The starting design was a 118-residue nanobody (VHH), modelled against a largely helical surface of a DUF982 domain-containing protein, which it met with all three CDR loops and part of its framework.

Target sequence: MTNAVSLLSIRRVLNEFCEENCLPIGCSTAVDAAKYLMRIASTEAVSGSMLRSALDQWMAERVPVAA

Starting design: EVQLVESGGGLVQPGGSLTLSCAASGSTSSILIMAWYRQAPGKKRELVAGITDDGGTNYMDSVKGRFTISRDNAKNSVYLQMNSLRAEDTAVYYCAALVIGTTFSDYWGQGTLVTVSS

Computed backbone of the complex, before any changes:
Amino acid sequence: MTNAVSLLSIRRVLNEFCEENCLPIGCSTAVDAAKYLMRIASTEAVSGSMLRSALDQWMAERVPVAA
Amino acid sequence: EVQLVESGGGLVQPGGSLTLSCAASGSTSSILIMAWYRQAPGKKRELVAGITDDGGTNYMDSVKGRFTISRDNAKNSVYLQMNSLRAEDTAVYYCAALVIGTTFSDYWGQGTLVTVSS
Repeated sequence: MTNAVSLLSIRRVLNEFCEENCLPIGCSTAVDAAKYLMRIASTEAVSGSMLRSALDQWMAERVPVAA
Repeated sequence: EVQLVESGGGLVQPGGSLTLSCAASGSTSSILIMAWYRQAPGKKRELVAGITDDGGTNYMDSVKGRFTISRDNAKNSVYLQMNSLRAEDTAVYYCAALVIGTTFSDYWGQGTLVTVSS
């Protein structure tokens, strides 16, 4: 509900998500995750914990390009 | 390290237009997302619009159709074209960048004031 859900929250959430999923920061999944979070943060009043839950759900529902 | 400098703020009448610019310098090749935020007096800072390195854009609902974010990669600059301005758009507008390095990092400009008043 605050600007703390802005880029500061997005940065923190992305770094934690990538570490916990063993994703190199520059990989396509990490880049796509950053773009996804930015899109939902612009259209919803969300908290940092809601951003992480949305990312986890997004990751679980993704159809891998190579698969 | 990235530095961001905003410009283009000023006084404009309701229904008017204004273009904000944000020039990036430093390690700009690592910028993934650039965005505009705004903060009105007594309100929380909110995301207005964002643009990714591949040109994808997003906007908050209240500005869709009125504001357009764009970029010029050759000048490492991002612009916010604001049309059909309303009193509610009065705020300090901040340029921000999400940068990819060993981790994700964010950088912010100093802000530029936009006042919409008759």

All structures were computed, and every statement about binding is a prediction drawn from scoring a modelled interface. Residues are numbered sequentially along each chain, not by an antibody scheme.

In CDR3, F104 lay among target L14, N15, I25, A30 and A34, while L98 touched target R11 and D106 formed a salt bridge with it. Binder Y37, A96 and W108 gathered around target L7. In CDR1, L32 and I33 rested on target V31 and M38, respectively. CDR2 met target K35 through T52, D53 and D54, and binder L47 and N58 covered the target helix from M38 to S42.

Step 1 changed D to Y at position 106, and predicted affinity decreased. The aspartate had touched target L7 and L8 and paired with the positive charge of R11. Tyrosine reached L8 and R11 but lost L7 and the salt bridge, which probably cost more than its ring supplied. Elsewhere, binder L32 gained contact with target K35, and binder Y37 lost contact with target S6.

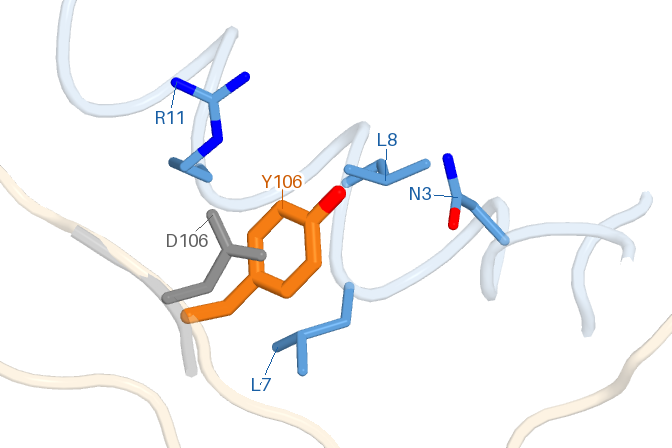
D to Y at position 106, with the old side chain in gray, the new one in orange and target N3, L7, L8 and R11 in blue. The close-ups each come from a single predicted structure, whose polar contacts are dashed; only those that persist from model to model count as bonds in the text.

Step 2 tried D to E at position 106, which left predicted affinity essentially unchanged. Glutamate touched target L7, L8 and R11 and hydrogen-bonded to the L8 backbone, but made no salt bridge despite keeping the charge. The new contacts may have offset that loss. The starting design remained the running best.

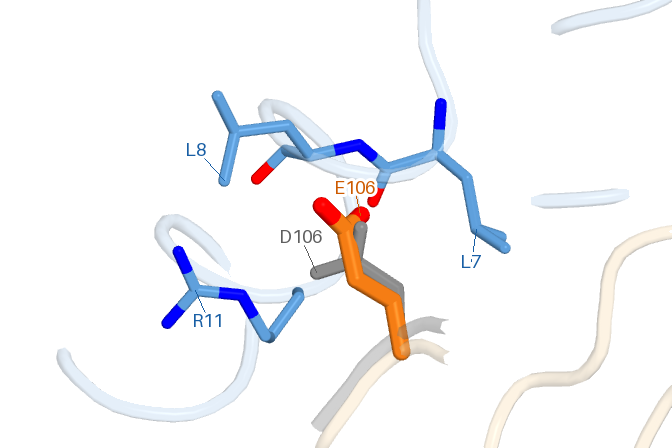
D to E at position 106, beside target L7, L8 and R11.

In step 3, I to Q at position 33 gave a design predicted to bind more weakly. Glutamine preserved the contact with target M38 and added a hydrogen bond to the backbone of target A34. However, binder L47 lost target M38 and binder T52 lost target K35, suggesting that the polar side chain was accommodated at the expense of nearby packing.

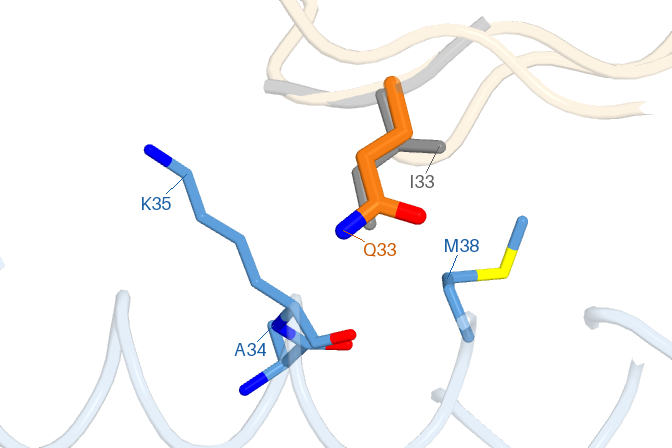
I to Q at position 33, near target A34, K35 and M38.

Step 4 combined T to L at position 103 with F to I at position 104, and the pair was inferior by the score. T103 had only grazed target N15 and I25, whereas F104 had contacted five target residues. The variant could not be placed reliably on the target. Loss of the broad aromatic ring is a plausible cause, although the two changes were not separated.

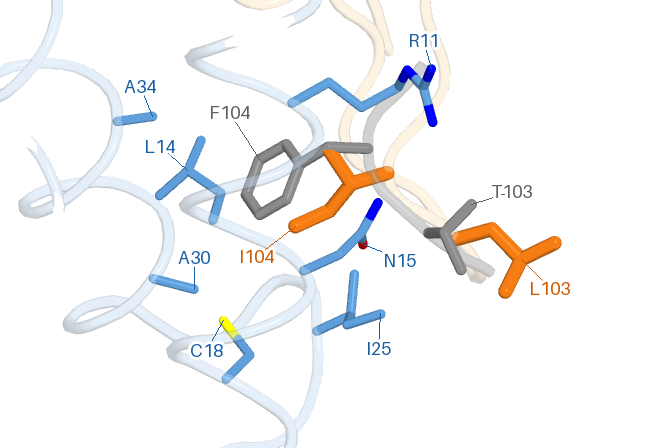
T to L at position 103 and F to I at position 104, with target L14, N15, I25, A30 and A34.

Step 5 introduced L to E at position 32 and G to N at position 50, and predicted affinity increased. E32 touched target V31 as leucine had. Where G50 had scarcely reached target M38, asparagine lay against it and hydrogen-bonded to its backbone and to target S42. Binder I33 also gained contact with target A34. Filling the space beside the helix with a small amide may explain the gain, but neither change was tested alone. Both were carried into the running best.

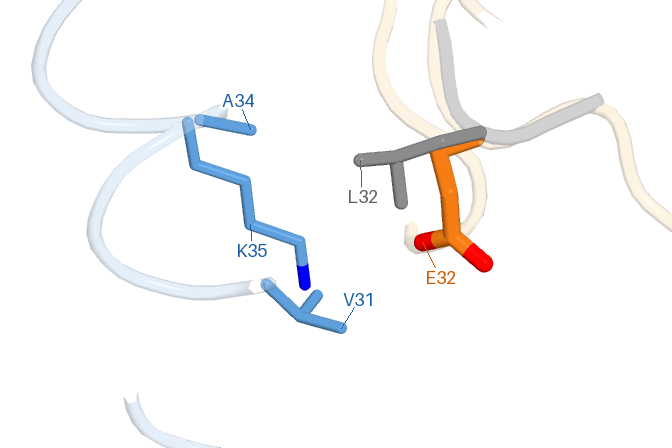
L to E at position 32, near target V31, A34 and K35.

Step 6 changed N to M at position 50, and the modelled interface deteriorated sharply. No dependable binding pose emerged. Methionine is longer and cannot reproduce the amide's hydrogen bonds to target M38 and S42, so the site appeared to need a compact polar group more than added bulk.

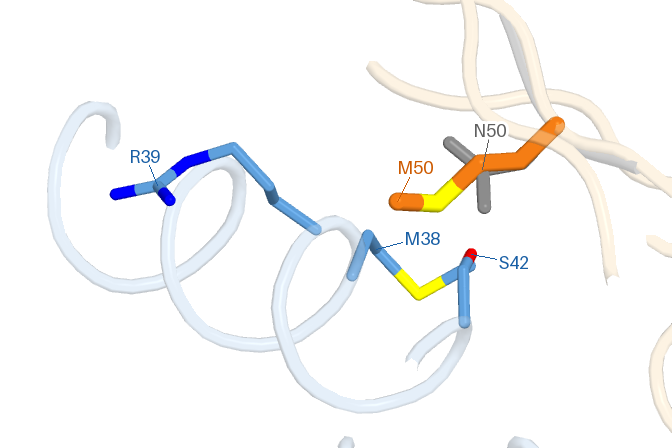
N to M at position 50, laid onto the earlier design's pose beside target M38, R39 and S42.

The change in step 7, F to L at position 104, was expected to reduce affinity greatly. Phenylalanine had spanned a mostly nonpolar patch formed by target L14, I25, A30 and A34, with its backbone hydrogen-bonded to target N15. With leucine, the binder's placement became uncertain. Hydrophobicity alone therefore seemed insufficient, and the size and flat shape of the ring probably mattered.

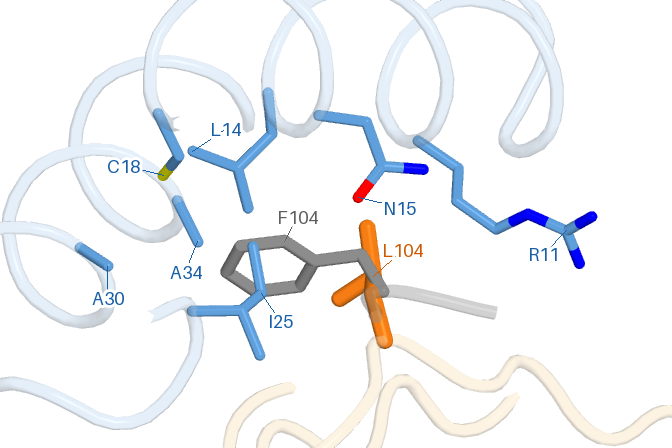
F to L at position 104, among target L14, N15, C18, I25, A30 and A34.

Step 8 paired E to S at position 32 with D to N at position 53, and the variant was predicted to bind more weakly. The short serine no longer held target V31, and the salt bridge from binder D53 to target K35 gave way to a marginal contact. Either loss could have contributed, and neither change was kept.

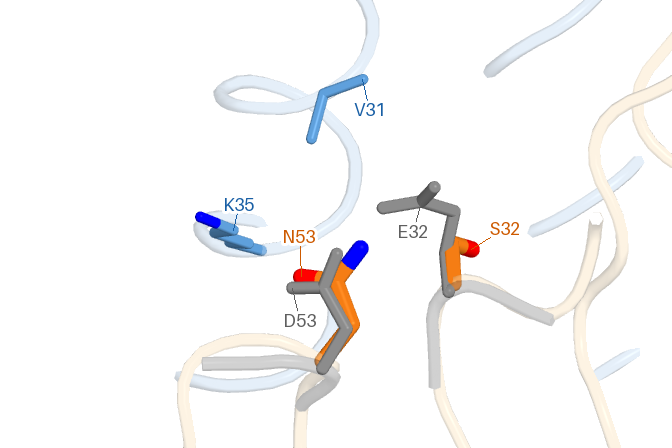
E to S at position 32 and D to N at position 53, with target V31 and K35.

Step 9 tested D to L at position 106, and predicted affinity fell steeply. In the running best, the aspartate touched target L7 and formed a salt bridge with target R11. The leucine variant had no trustworthy pose. Leucine has a similar branched shape but offers arginine neither a charge nor a hydrogen bond, which likely accounts for the result.

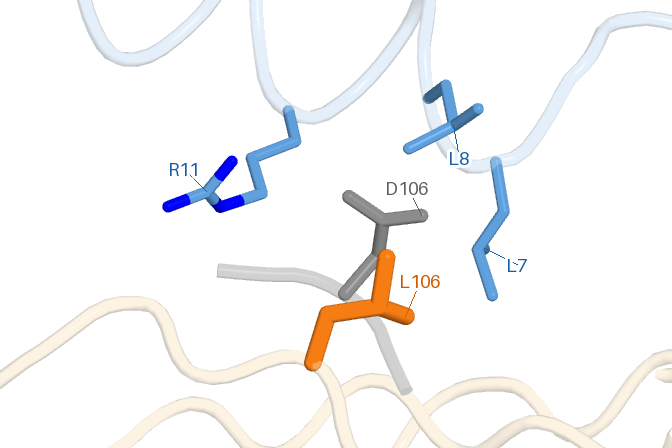
D to L at position 106, next to target L7, L8 and R11.

Step 10 made two changes, T to S at position 52 and T to R at position 103, and the modelled interface improved. Serine maintained the contact with target K35, while the long arginine settled against target N15, which threonine had only brushed. Binder F104 and D106 both gained packing against target R11. A closer fit of CDR3 is a reasonable interpretation, though the share due to each change is unknown. This variant became the running best.

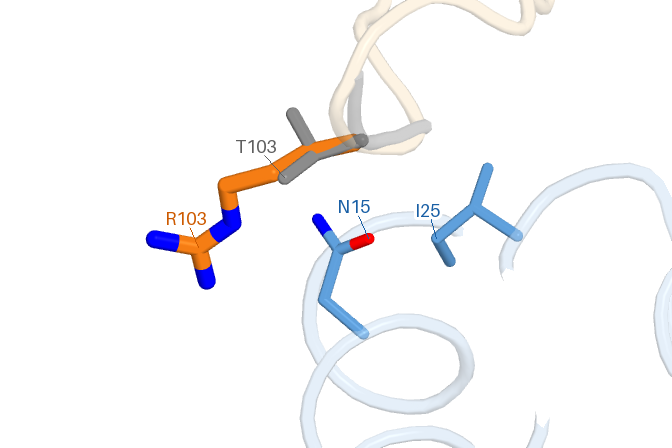
T to R at position 103, alongside target N15 and I25.

In step 11, L to G at position 98 proved far inferior by the score. Leucine had lain against target L7 and R11, both also contacted by binder D106. Glycine removed that nonpolar surface and may have loosened the base of CDR3, and the model found no convincing arrangement of the complex.

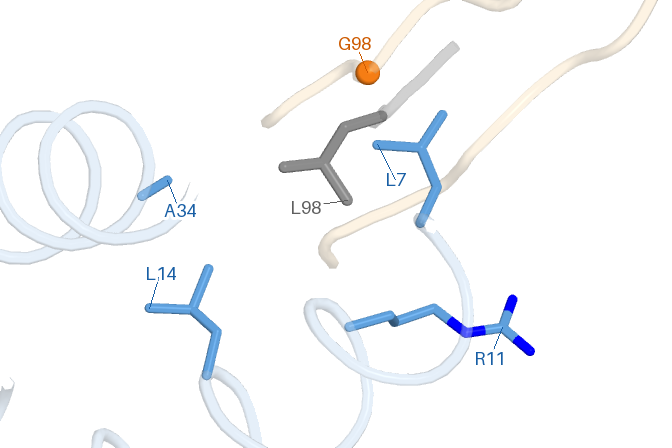
L to G at position 98, with target L7, R11, L14 and A34.

Step 12 combined I to L at position 33 with D to F at position 106, and predicted affinity decreased greatly. I33 had fitted against target A34 and M38, and D106 against target L7, L8 and R11. The new contacts could not be established. Losing the salt bridge to a nonpolar side chain echoed step 9, but the altered branching at position 33 may also have counted.

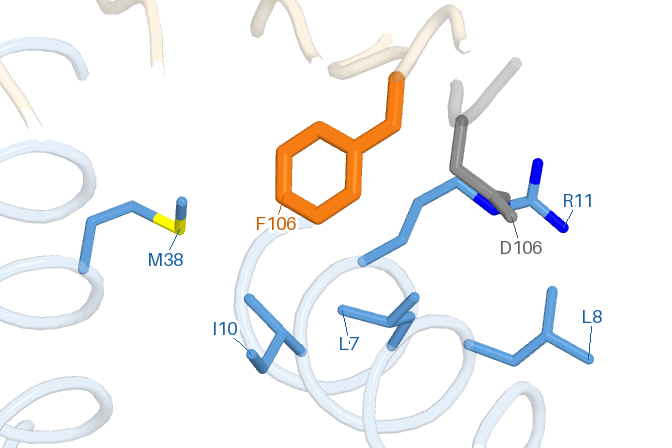
D to F at position 106, near target L7, L8, I10 and R11.

Step 13 changed D to N at position 53 alone, and the design was predicted to bind more tightly. Unlike in step 8, D53 no longer had a stable target contact in the running best, so there was no steady salt bridge to lose. Asparagine made no lasting contact either. Binder M60 gained target N3 while binder I100 lost target G26, shifts that do not clearly explain the improvement. N53 was carried forward.

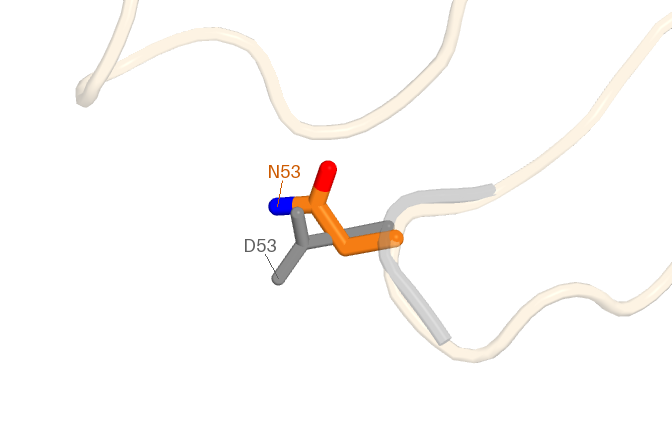
D to N at position 53, with no target residue close enough to be drawn.

Step 14 joined N to L at position 58 with R to T at position 103, and the modelled interface deteriorated severely. N58 had touched target R39, and R103 had touched target N15, but the variant lacked a reliable pose. Earlier designs had accommodated T103, which casts suspicion on the leucine without isolating its effect.

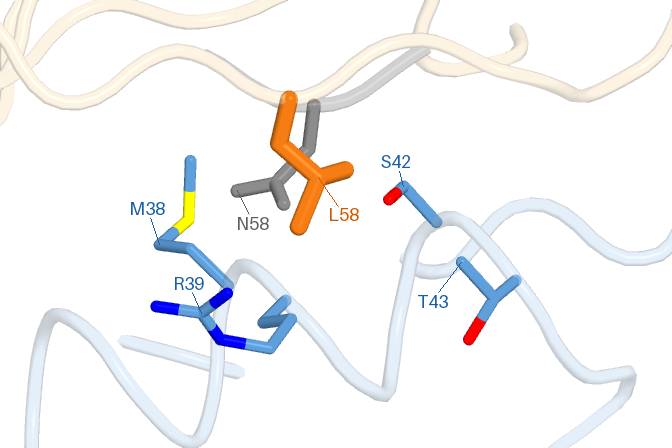
N to L at position 58, beside target M38, R39, S42 and T43.

In step 15, N to H at position 58 and L to Y at position 98 were together expected to reduce affinity greatly. The original side chains had met target R39 and the target L7 and R11 pair, respectively. Both replacements brought larger rings that may have crowded these sites, but with no credible pose the cause remained unresolved.

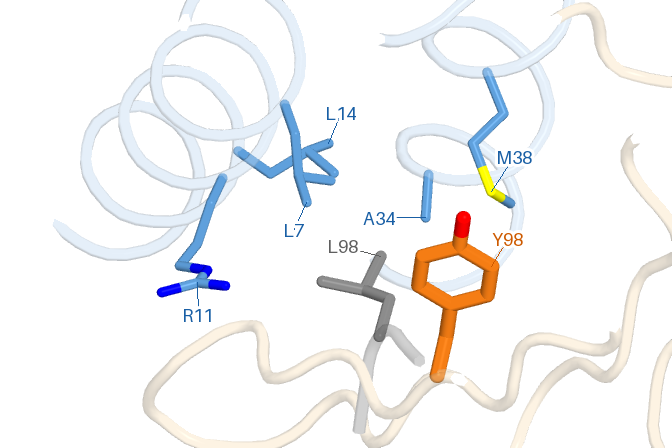
L to Y at position 98, among target L7, R11, L14, A34 and M38.

Step 16 tried N to D at position 58, and the variant was predicted to bind far more weakly. An acid might seem a natural partner for target R39, which the asparagine touched, yet the complex could no longer be modelled with confidence. Since the two side chains are nearly the same size, the site may require the amide's neutrality or its ability to donate hydrogen bonds. The contacts alone did not explain the loss.

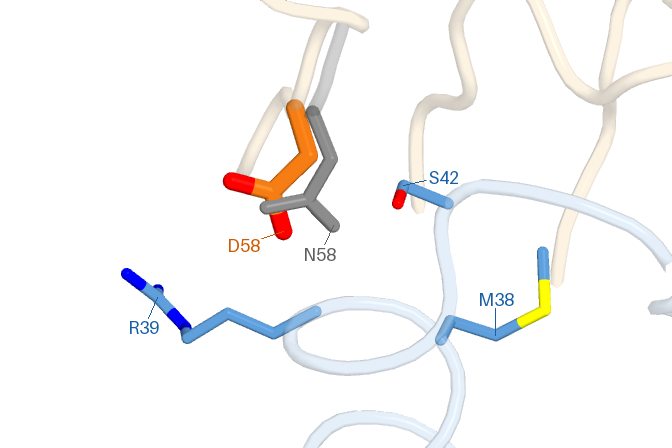
N to D at position 58, with target M38, R39 and S42.

Step 17 introduced R to Y at position 103 and D to I at position 106, a combination far inferior by the score. It replaced the arginine lying on target N15 and the aspartate paired with target R11, and no well-defined pose resulted. This agreed with the other nonpolar replacements of D106, although the tyrosine's contribution could not be separated.

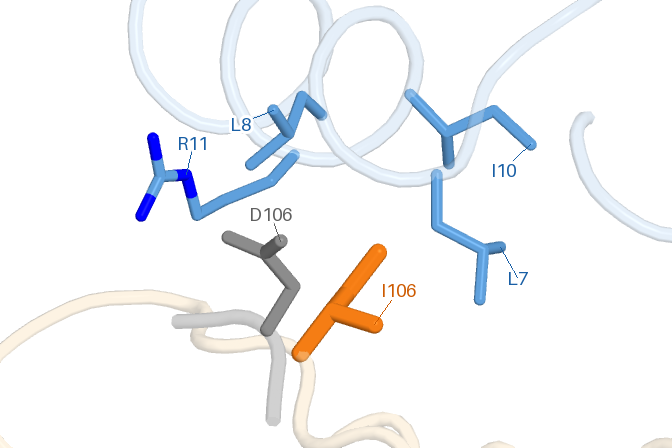
D to I at position 106, near target L7, L8, I10 and R11.

Step 18 changed T to Q at position 102 and D to N at position 106, and predicted affinity decreased. Residue 102 only skimmed target I25 in either form. N106 retained target L7 and R11 but lost L8, and a neutral hydrogen bond replaced the salt bridge. Binder M60 also lost target N3, and binder F104 lost target R11. The contacts suggested that an amide only partly substitutes for the acid, though an effect of Q102 was not excluded.

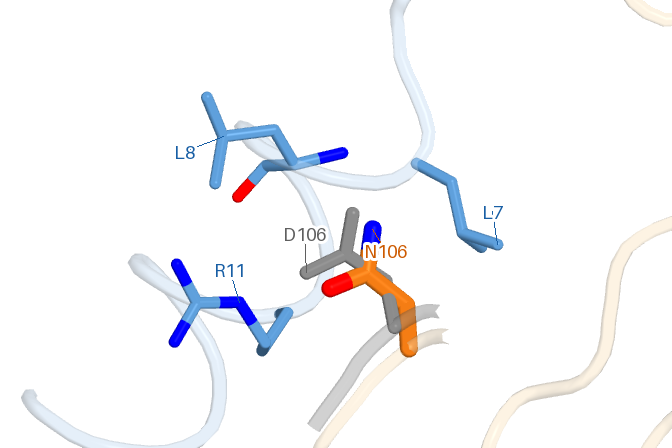
D to N at position 106, beside target L7, L8 and R11.

Step 19 paired I to T at position 100 with F to Q at position 104, and predicted affinity dropped sharply. Both original side chains had rested on target I25, with F104 also covering the neighbouring nonpolar patch. The variant could not be positioned with any certainty. Two more polar residues probably suited this surface poorly, but their individual effects are unknown.

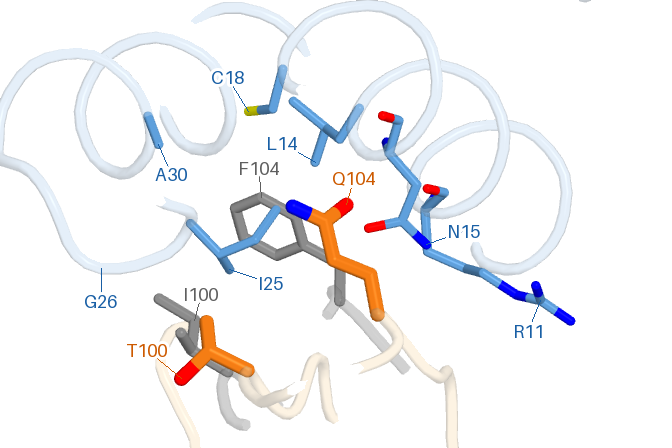
I to T at position 100 and F to Q at position 104, laid onto the earlier design's pose near target L14, N15, I25, G26 and A30.

The best design overall came from step 13. It carried L to E at position 32, G to N at position 50, T to S at position 52, D to N at position 53 and T to R at position 103. Its interface was modelled with confidence, and it was predicted to bind far more tightly than the starting design.

Final design: EVQLVESGGGLVQPGGSLTLSCAASGSTSSIEIMAWYRQAPGKKRELVANISNDGGTNYMDSVKGRFTISRDNAKNSVYLQMNSLRAEDTAVYYCAALVIGTRFSDYWGQGTLVTVSS

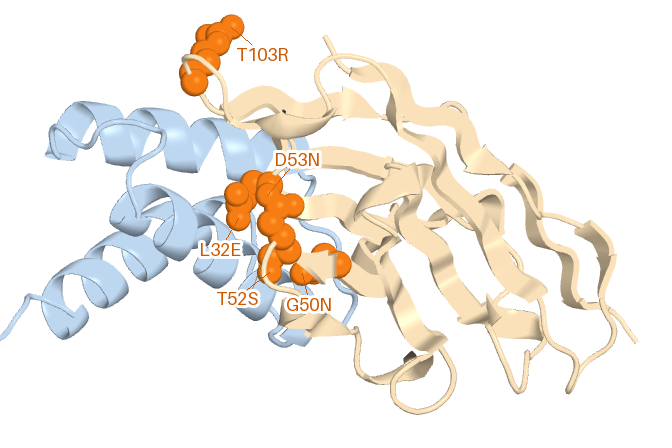
The whole final complex, with the target in pale blue, the binder in pale orange and the side chains that differ from the start as orange spheres.

Taken together, the predictions favored a binder anchored through CDR3. They preferred phenylalanine at position 104 over the patch around target L14, I25, A30 and A34, leucine at position 98 against target L7 and R11, and an acid at position 106 beside target R11, where aspartate and glutamate performed about equally. Along the target helix from A34 to S42, they favored nonpolar isoleucine at position 33 and small neutral amides at positions 50 and 58. Binder E32 was favored together with N50, and S52 together with R103, while N53 helped in a design where that position no longer held target K35. Binder Y37, L47, D54 and W108 also made contacts in both the starting and final designs but were never varied.

The predictions argued against smaller or polar side chains at position 104, uncharged ones at position 106, glycine at position 98, glutamine at position 33, methionine at position 50 and aspartate at position 58. An extra hydrogen bond or a seemingly complementary charge did not by itself raise predicted affinity on this target.